# Nanobody variants against an archaeal MoaD/ThiS family protein

The target is a MoaD/ThiS family protein from Candidatus Bathyarchaeota archaeon.

Target sequence: MKIEVKYYAWMREAVGEKEVLEVEEGSTVEKVVKKLIERHASLKEENFIVAVDGRIVNWDTGLKNGDIMALFPPAGGG

Starting nanobody, numbered sequentially along the chain: QVQLVESGGGLVQAGGSLRLSCAASGYTDSIEIVGWFRQAPGKEREGVAAMELLDGEILYADSVKGRFTISRDKGKNTVYLQMDSLKPEDTATYYCAADVKSGGGRGRWQWGQGTQVTVSS

Folding the sequences together gives this model.
């Protein structure tokens, strides 16, 4: 299945504005984020704020074909 | 540096409404994302709402979508959180936060001191 990933703030400059990713059917947000970190060293293992269709989601959330996943910078270090 | 000051918290009955304000000062042109987070006693801090200022993308936690609205007054460097249909589960300290661009590209979140919201049944 295909999903679109959108990057915001510093990630937009480090990675790009968006990309399309092909993943296994039934993949979770966590599985996709781990794949993105493997593809983009600049992302490192961080607790990103992740949203699907404008809703902040838990990382165990399942994705479907055509979902748009937005990544915001991690807010946990504060 | 950016400084953030929250206001508008208080005690309210379930079903009621509150409007939180967050006034930003300092190098506010460097703000890329602004948002509201909350932390209840014994729980981890969670994102409630966020707004990306370039494209206008808005995110909400699933638990507050339809009840809370983030907005801003660009001319006053102020961000609001309108909270309607409040539930006891919304009781928490609410923080305004901004992801601020820095030299070298990677931003850092700047945090307010927080404002208490208590919803009684």

All structures and changes in binding described here are computed predictions, not measurements.

## 1. Leu54Arg

Leu54Arg is predicted to improve binding over the starting design and becomes the baseline. In CDR2, Leu54 only grazes target Arg12, whereas arginine packs against it and forms a salt bridge with target Glu17. The new ion pair probably outweighs the cost of bringing two positive charges together. Elsewhere, binder Arg106 exchanges its salt bridge with target Glu46 for a hydrogen bond to the backbone of target Ser42.

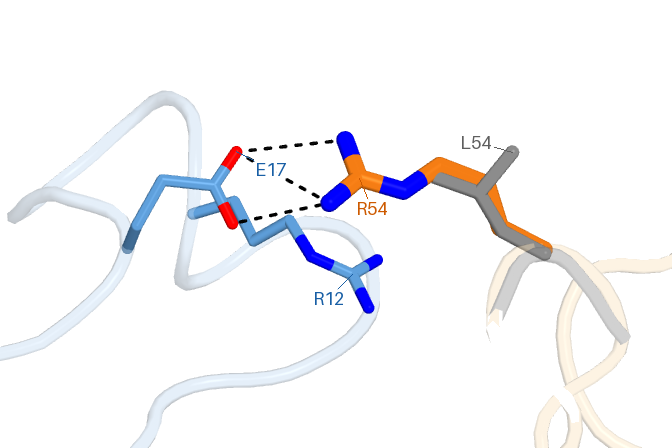
Leu54Arg is shown with the old side chain in gray, the new one in orange, and target Arg12 and Glu17 in blue. Each close-up shows one of several predicted models, with close polar atoms joined by dashes; only those that persist from model to model count as bonds in the text.

## 2. Arg54Gln/Arg106Met

Arg54Gln/Arg106Met scores far below the baseline, and no reliable complex is predicted. Glutamine cannot reproduce the salt bridge from Arg54 to target Glu17. In CDR3, methionine might still pack against target Trp10, but its side chain cannot donate the hydrogen bond that Arg106 makes to the Ser42 backbone. Either loss could contribute.

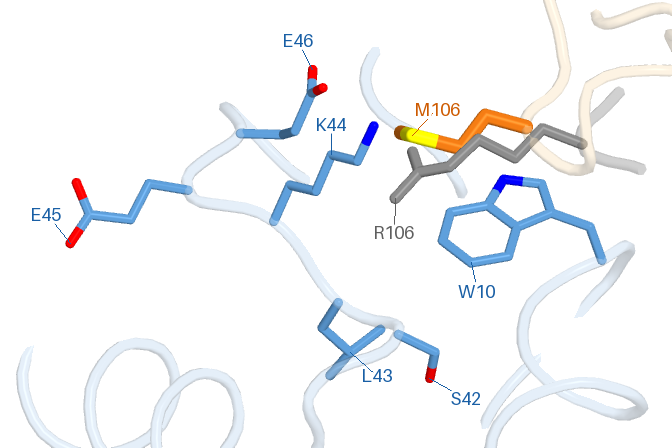
Arg106Met is shown with target Trp10 and the stretch from Ser42 to Glu46.

## 3. Glu52Asp

Glu52Asp is predicted to impair binding severely, leaving the nanobody without a well-defined position. In the baseline, this CDR2 glutamate lies against target strand residues Tyr8 and Phe72 and forms a salt bridge with Arg12. Aspartate keeps the charge but is one methylene shorter. Reach may matter in this background, though there are no dependable new contacts to confirm it.

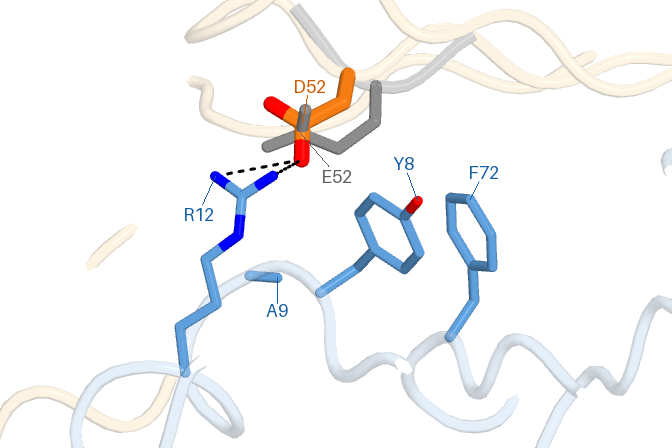
Glu52Asp is shown with target Tyr8, Ala9, Arg12 and Phe72.

## 4. Asp99Phe

The Asp99Phe variant is predicted to bind more tightly and replaces the baseline. Asp99, in CDR3, contacts only target Pro73, while phenylalanine also covers Ala9 and Trp10. An aromatic ring plausibly suits this nonpolar patch better than a carboxylate, which is costly to shield from water. Binder Ile33 loses contact with Ala9, and binder Arg106 regains its salt bridge with target Glu46 while approaching the like-charged Lys44.

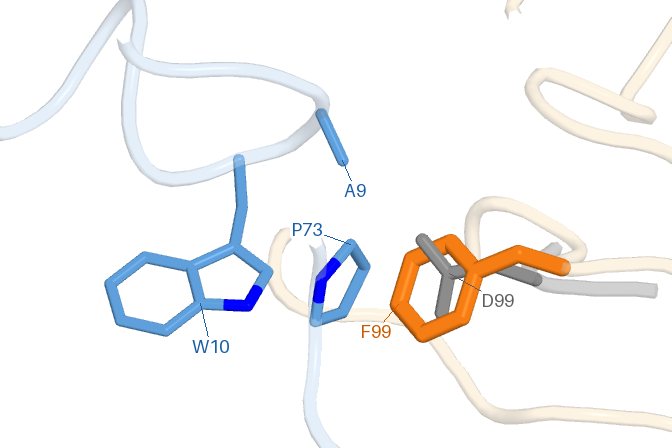
Asp99Phe is shown with target Ala9, Trp10 and Pro73.

## 5. Lys101Arg

Lys101Arg leaves predicted binding essentially unchanged and is not kept. The CDR3 lysine makes only marginal contact with target Glu13, whereas arginine forms a salt bridge with it and packs against Trp10. The contacts do not explain why these additions bring no benefit.

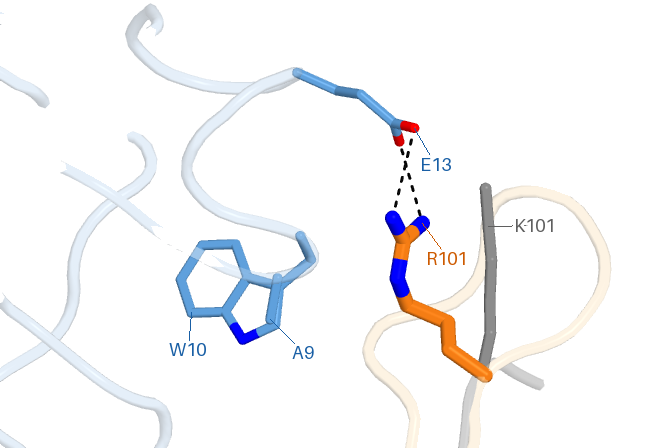
Lys101Arg is shown with target Ala9, Trp10 and Glu13.

## 6. Trp109Leu

With Trp109Leu, the nanobody scores far below the baseline and cannot be placed with confidence. Trp109, in CDR3, hydrogen-bonds to the target backbone at Pro73 and Pro74 and rests against Ala75. Leucine is hydrophobic too, but it lacks both the broad ring and the indole NH donor. This target loop therefore appears to need more than a nonpolar partner.

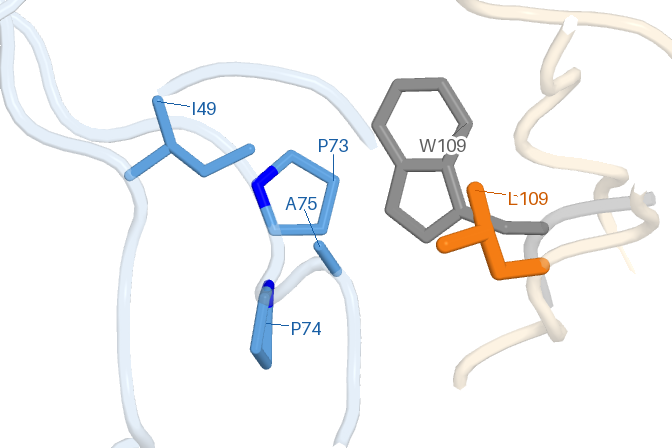
Trp109Leu is shown with target Ile49, Pro73, Pro74 and Ala75.

## 7. Glu52Ser/Ile58Phe

Glu52Ser/Ile58Phe is predicted to bind much more weakly. Serine gives up the salt bridge with target Arg12 and the packing against Phe72, and only brushes Tyr8. At CDR2 position 58, phenylalanine has as little contact with target Gly54 as isoleucine does.

Binder Ala50 and Glu57 also lose contact with Phe72, although Glu57 gains a salt bridge with target Lys6 and binder Leu59 meets Gly54. Removal of the acid is the likelier cause of the decline, but neither mutation is tested alone.

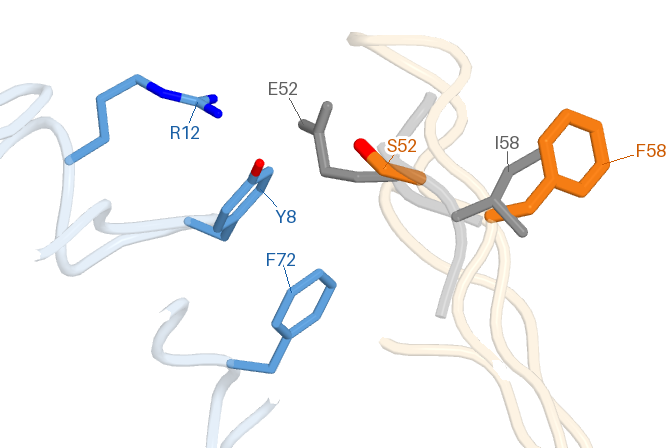
Glu52Ser/Ile58Phe is shown with target Tyr8, Arg12 and Phe72.

## 8. Arg106Val

Arg106Val scores below the baseline. Valine preserves packing against target Trp10 but loses the hydrogen bond to the Ser42 backbone and the salt bridge with Glu46. It also removes a positive charge near target Lys44, yet that relief apparently does not make up for the lost polar contacts.

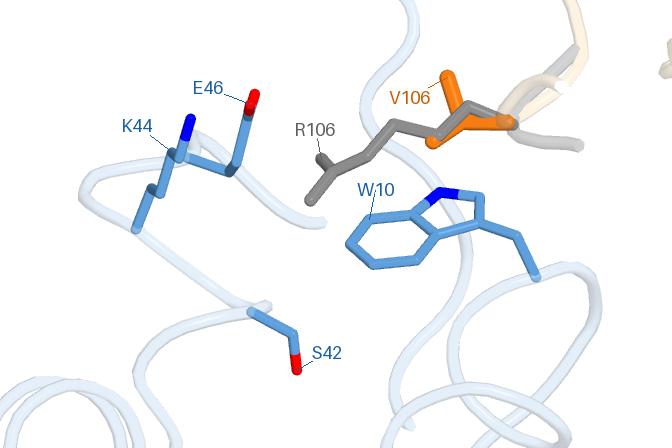
Arg106Val is shown with target Trp10, Ser42, Lys44 and Glu46.

## 9. Ala50Ile/Leu59Glu

The CDR2 pair Ala50Ile/Leu59Glu is predicted to impair binding. Ile50 keeps the contact with target Phe72 and adds Ile49 and Ile56. Glu59 still touches target Ala51 and Phe72, but trades Ile56 for packing and a hydrogen bond to the backbone at Gly54.

Meanwhile, binder Ile33, Glu52 and Glu57 all lose contact with Phe72. Extra bulk at position 50 may displace them, or the charge at position 59 may fit poorly on a nonpolar surface; the pair does not distinguish these explanations.

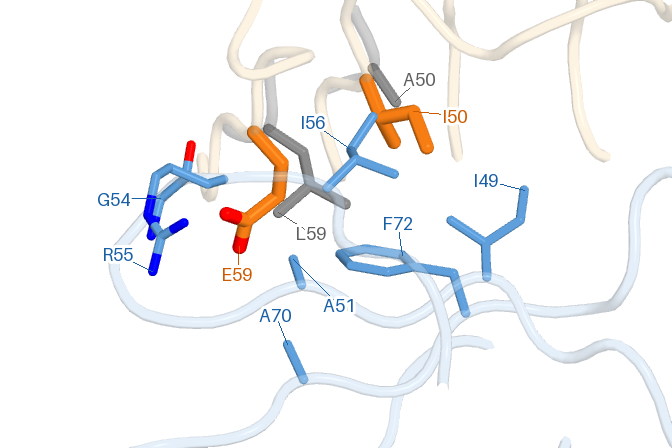
Ala50Ile/Leu59Glu is shown with target residues including Ile49, Ala51, Gly54, Ile56 and Phe72.

## 10. Glu52Arg

Predicted binding is much weaker with Glu52Arg, and no convincing complex emerges. The mutation replaces the acidic partner of target Arg12 with another positive charge, close to binder Arg54. Repulsion is a likely cause, and the longer side chain may also crowd target Tyr8 and Phe72.

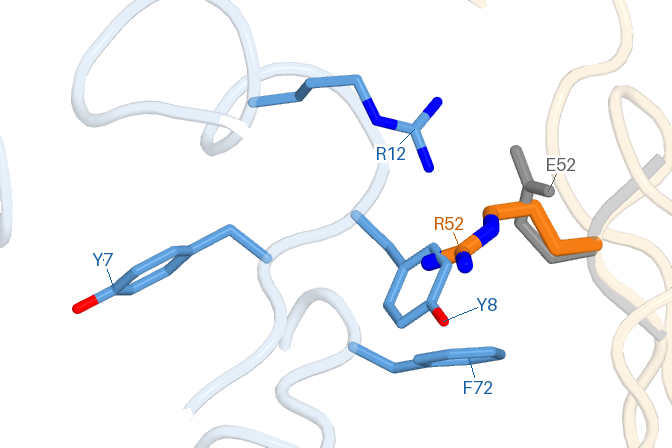
Glu52Arg is overlaid on the baseline pose, with target Tyr7, Tyr8, Arg12 and Phe72.

## 11. Ser30Gly/Glu52Asp

Ser30Gly/Glu52Asp scores above the baseline, and both mutations are carried forward. Position 30, in CDR1, has no persistent target contact as either residue. Asp52 retains the salt bridge with target Arg12 and the packing against Tyr8, but no longer reaches Phe72. Binder Asp55 now packs against and hydrogen-bonds to Tyr8 and is no longer near the like-charged target Glu17. Binder Glu57 gains a salt bridge with target Lys6.

Glu52Asp alone scores far below its baseline in variant 3, so its effect seems to depend on context. Glycine may let CDR1 relax, or Phe99, absent from that earlier variant, may support the new arrangement. Neither mutation in this pair can be credited individually.

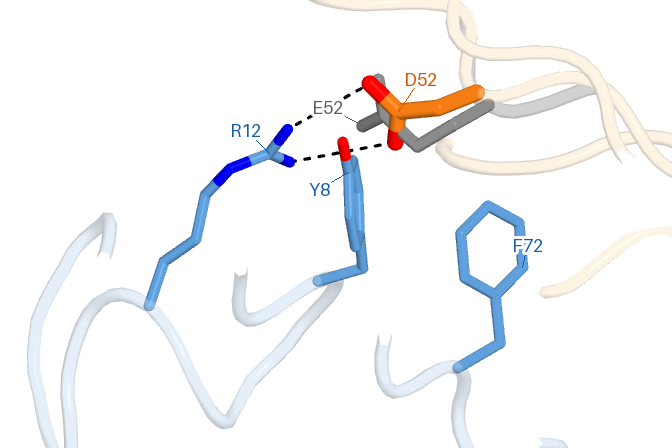
Glu52Asp is shown with target Tyr8, Arg12 and Phe72.

## 12. Ile33Tyr/Arg54Tyr

Ile33Tyr/Arg54Tyr is predicted to bind far more weakly, with an uncertain placement on the target. Ile33, in CDR1, sits against target Phe72 and Pro73, where a tyrosine ring may be too large. Tyrosine at position 54 cannot maintain the salt bridge with target Glu17. The separate effects are unresolved.

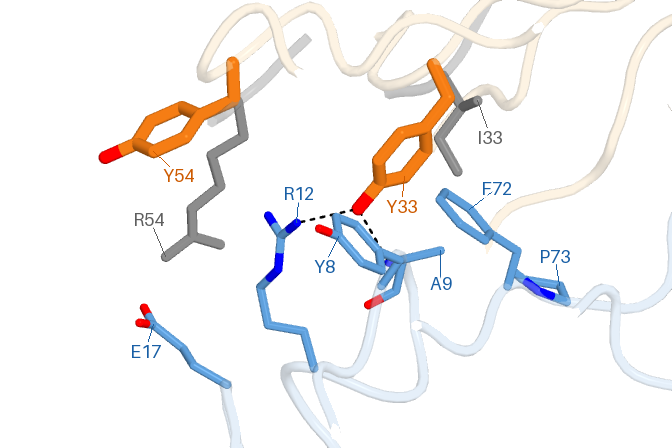
Ile33Tyr/Arg54Tyr is shown with target residues including Arg12, Glu17, Phe72 and Pro73.

## 13. Ile33Arg

Ile33Arg also scores far below the baseline and yields no dependable binding geometry. A long, charged side chain replaces the compact hydrocarbon that packs against target Phe72 and Pro73. Together with the preceding variant, this suggests that the site tolerates added size and polarity poorly.

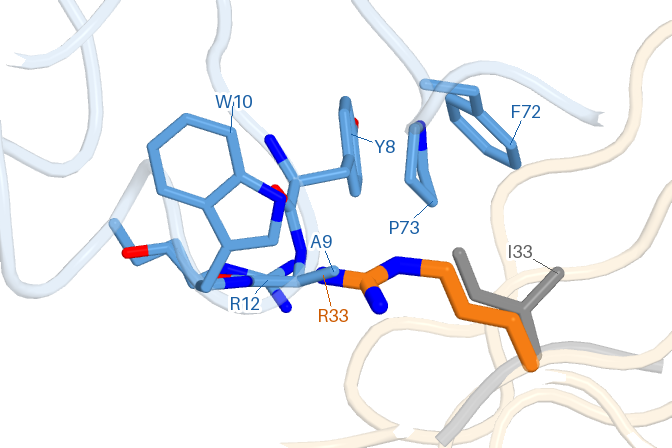
Ile33Arg is overlaid on the baseline pose, with target residues including Tyr8, Arg12, Phe72 and Pro73.

## 14. Asp52Ser/Asp55Met

A large predicted loss of binding follows Asp52Ser/Asp55Met, and the model settles on no clear complex. Both CDR2 aspartates form salt bridges with target Arg12 and pack against Tyr8, to which Asp55 also hydrogen-bonds. Their neutral replacements probably leave Arg12 without a countercharge beside binder Arg54, though the share due to each is unknown.

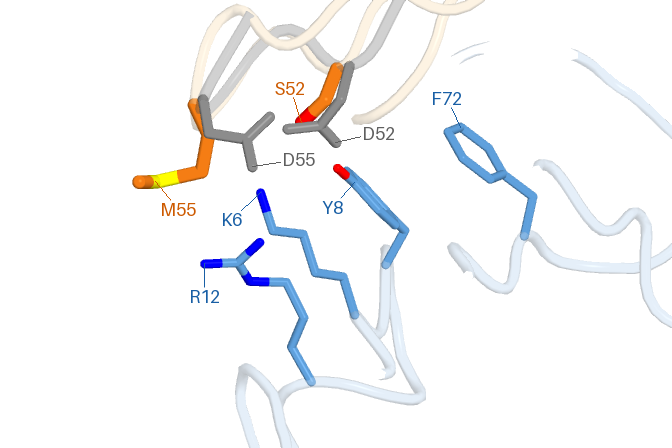
Asp52Ser/Asp55Met is shown with target Lys6, Tyr8, Arg12 and Phe72.

## 15. Arg106Val

On the current baseline, Arg106Val is predicted to impair binding severely. Arginine here packs against target Trp10, hydrogen-bonds to the Ser42 backbone and pairs with Glu46; with valine, no reliable pose is obtained. The direction agrees with variant 8 and again suggests that the polar contacts matter, but the contacts do not account for the larger penalty.

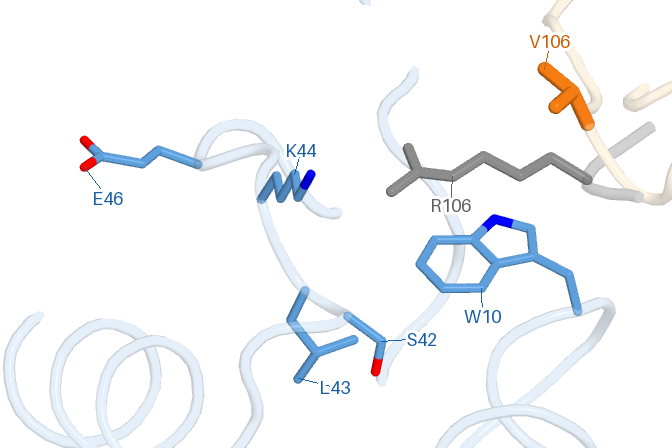
Arg106Val is shown with target Trp10, Ser42, Leu43, Lys44 and Glu46.

## 16. Glu57Leu/Leu59Tyr

Glu57Leu/Leu59Tyr scores far below the baseline, and its docking is poorly defined. Glu57, in CDR2, lies against target Tyr8 and Phe72 and forms a salt bridge with Lys6 that leucine cannot make. Leu59 fits against target Ala51, Ile56 and Phe72, where tyrosine may be too bulky. Either mutation could be responsible.

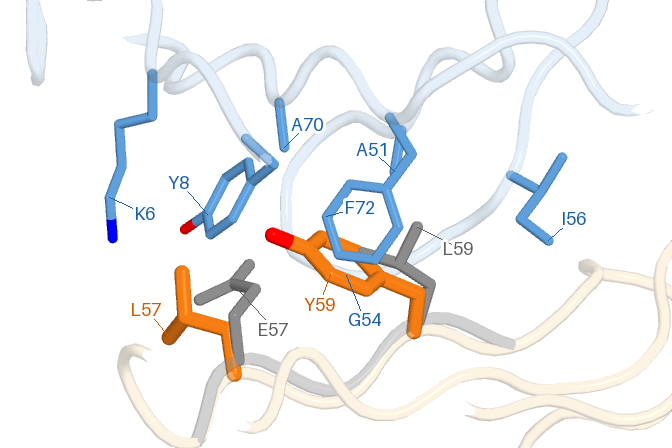
Glu57Leu/Leu59Tyr is overlaid on the baseline pose, with target residues including Lys6, Tyr8, Ala51, Ile56 and Phe72.

## 17. Asp52Asn

The Asp52Asn variant is predicted to bind much more weakly. Asparagine is nearly the same size as aspartate and still packs against target Tyr8, but the salt bridge with Arg12 disappears. Binder Asp55 loses its contacts with Tyr8, and binder Ala50 loses target Phe72.

Binder Glu57 gains a hydrogen bond to Tyr8, and binder Leu59 and Asp62 gain packing against target Gly54 and Arg55, respectively, without making up the deficit. This conservative mutation is the clearest indication that position 52 needs a negative charge.

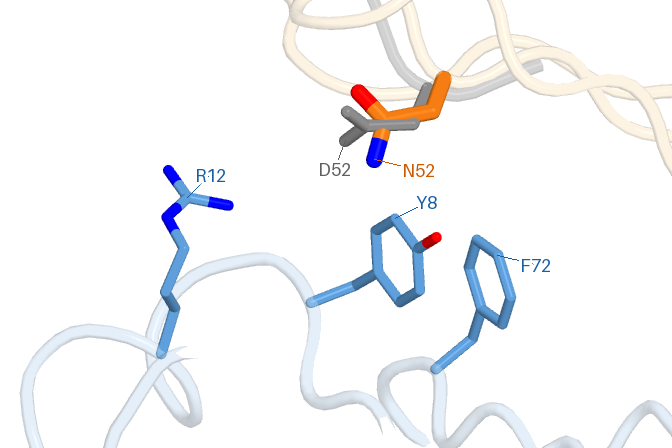
Asp52Asn is shown with target Tyr8, Arg12 and Phe72.

## Final design and target preferences

The best design is variant 11, which carries Ser30Gly/Glu52Asp/Leu54Arg/Asp99Phe. It scores far above the starting nanobody, and its interface is predicted with confidence.

Final sequence: QVQLVESGGGLVQAGGSLRLSCAASGYTDGIEIVGWFRQAPGKEREGVAAMDLRDGEILYADSVKGRFTISRDKGKNTVYLQMDSLKPEDTATYYCAAFVKSGGGRGRWQWGQGTQVTVSS

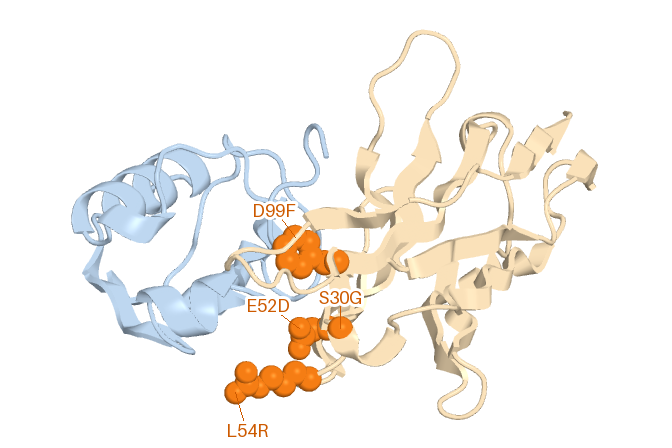
The final complex is shown with the target in pale blue, the binder in pale orange, and side chains that differ from the start as orange spheres.

The predictions favor an acidic CDR2 surface facing target Lys6, Tyr8 and Arg12, supplied by binder Asp52, Asp55 and Glu57. The evidence is strongest at position 52, where the choice between aspartate and glutamate depends on the background. Long basic side chains are favored at position 54, reaching target Glu17, and at position 106, reaching Ser42 and Glu46.

The target's nonpolar surface appears to suit an aromatic ring at binder position 99, against Ala9, Trp10 and Pro73, and tryptophan at 109, which combines packing with hydrogen bonds to the target backbone. Around target Phe72, the predictions favor keeping binder Ile33, Ala50 and Leu59, although the latter two are varied only in pairs. Framework residues Phe37, Tyr60, Asp62, Lys65 and Trp111 also contact the target but are untested.

On these predictions, the changes to avoid are neutralizing or reversing the charge at position 52, replacing Arg106 or Trp109 with a smaller aliphatic residue, and introducing bulk or charge into the nonpolar contacts around target Phe72.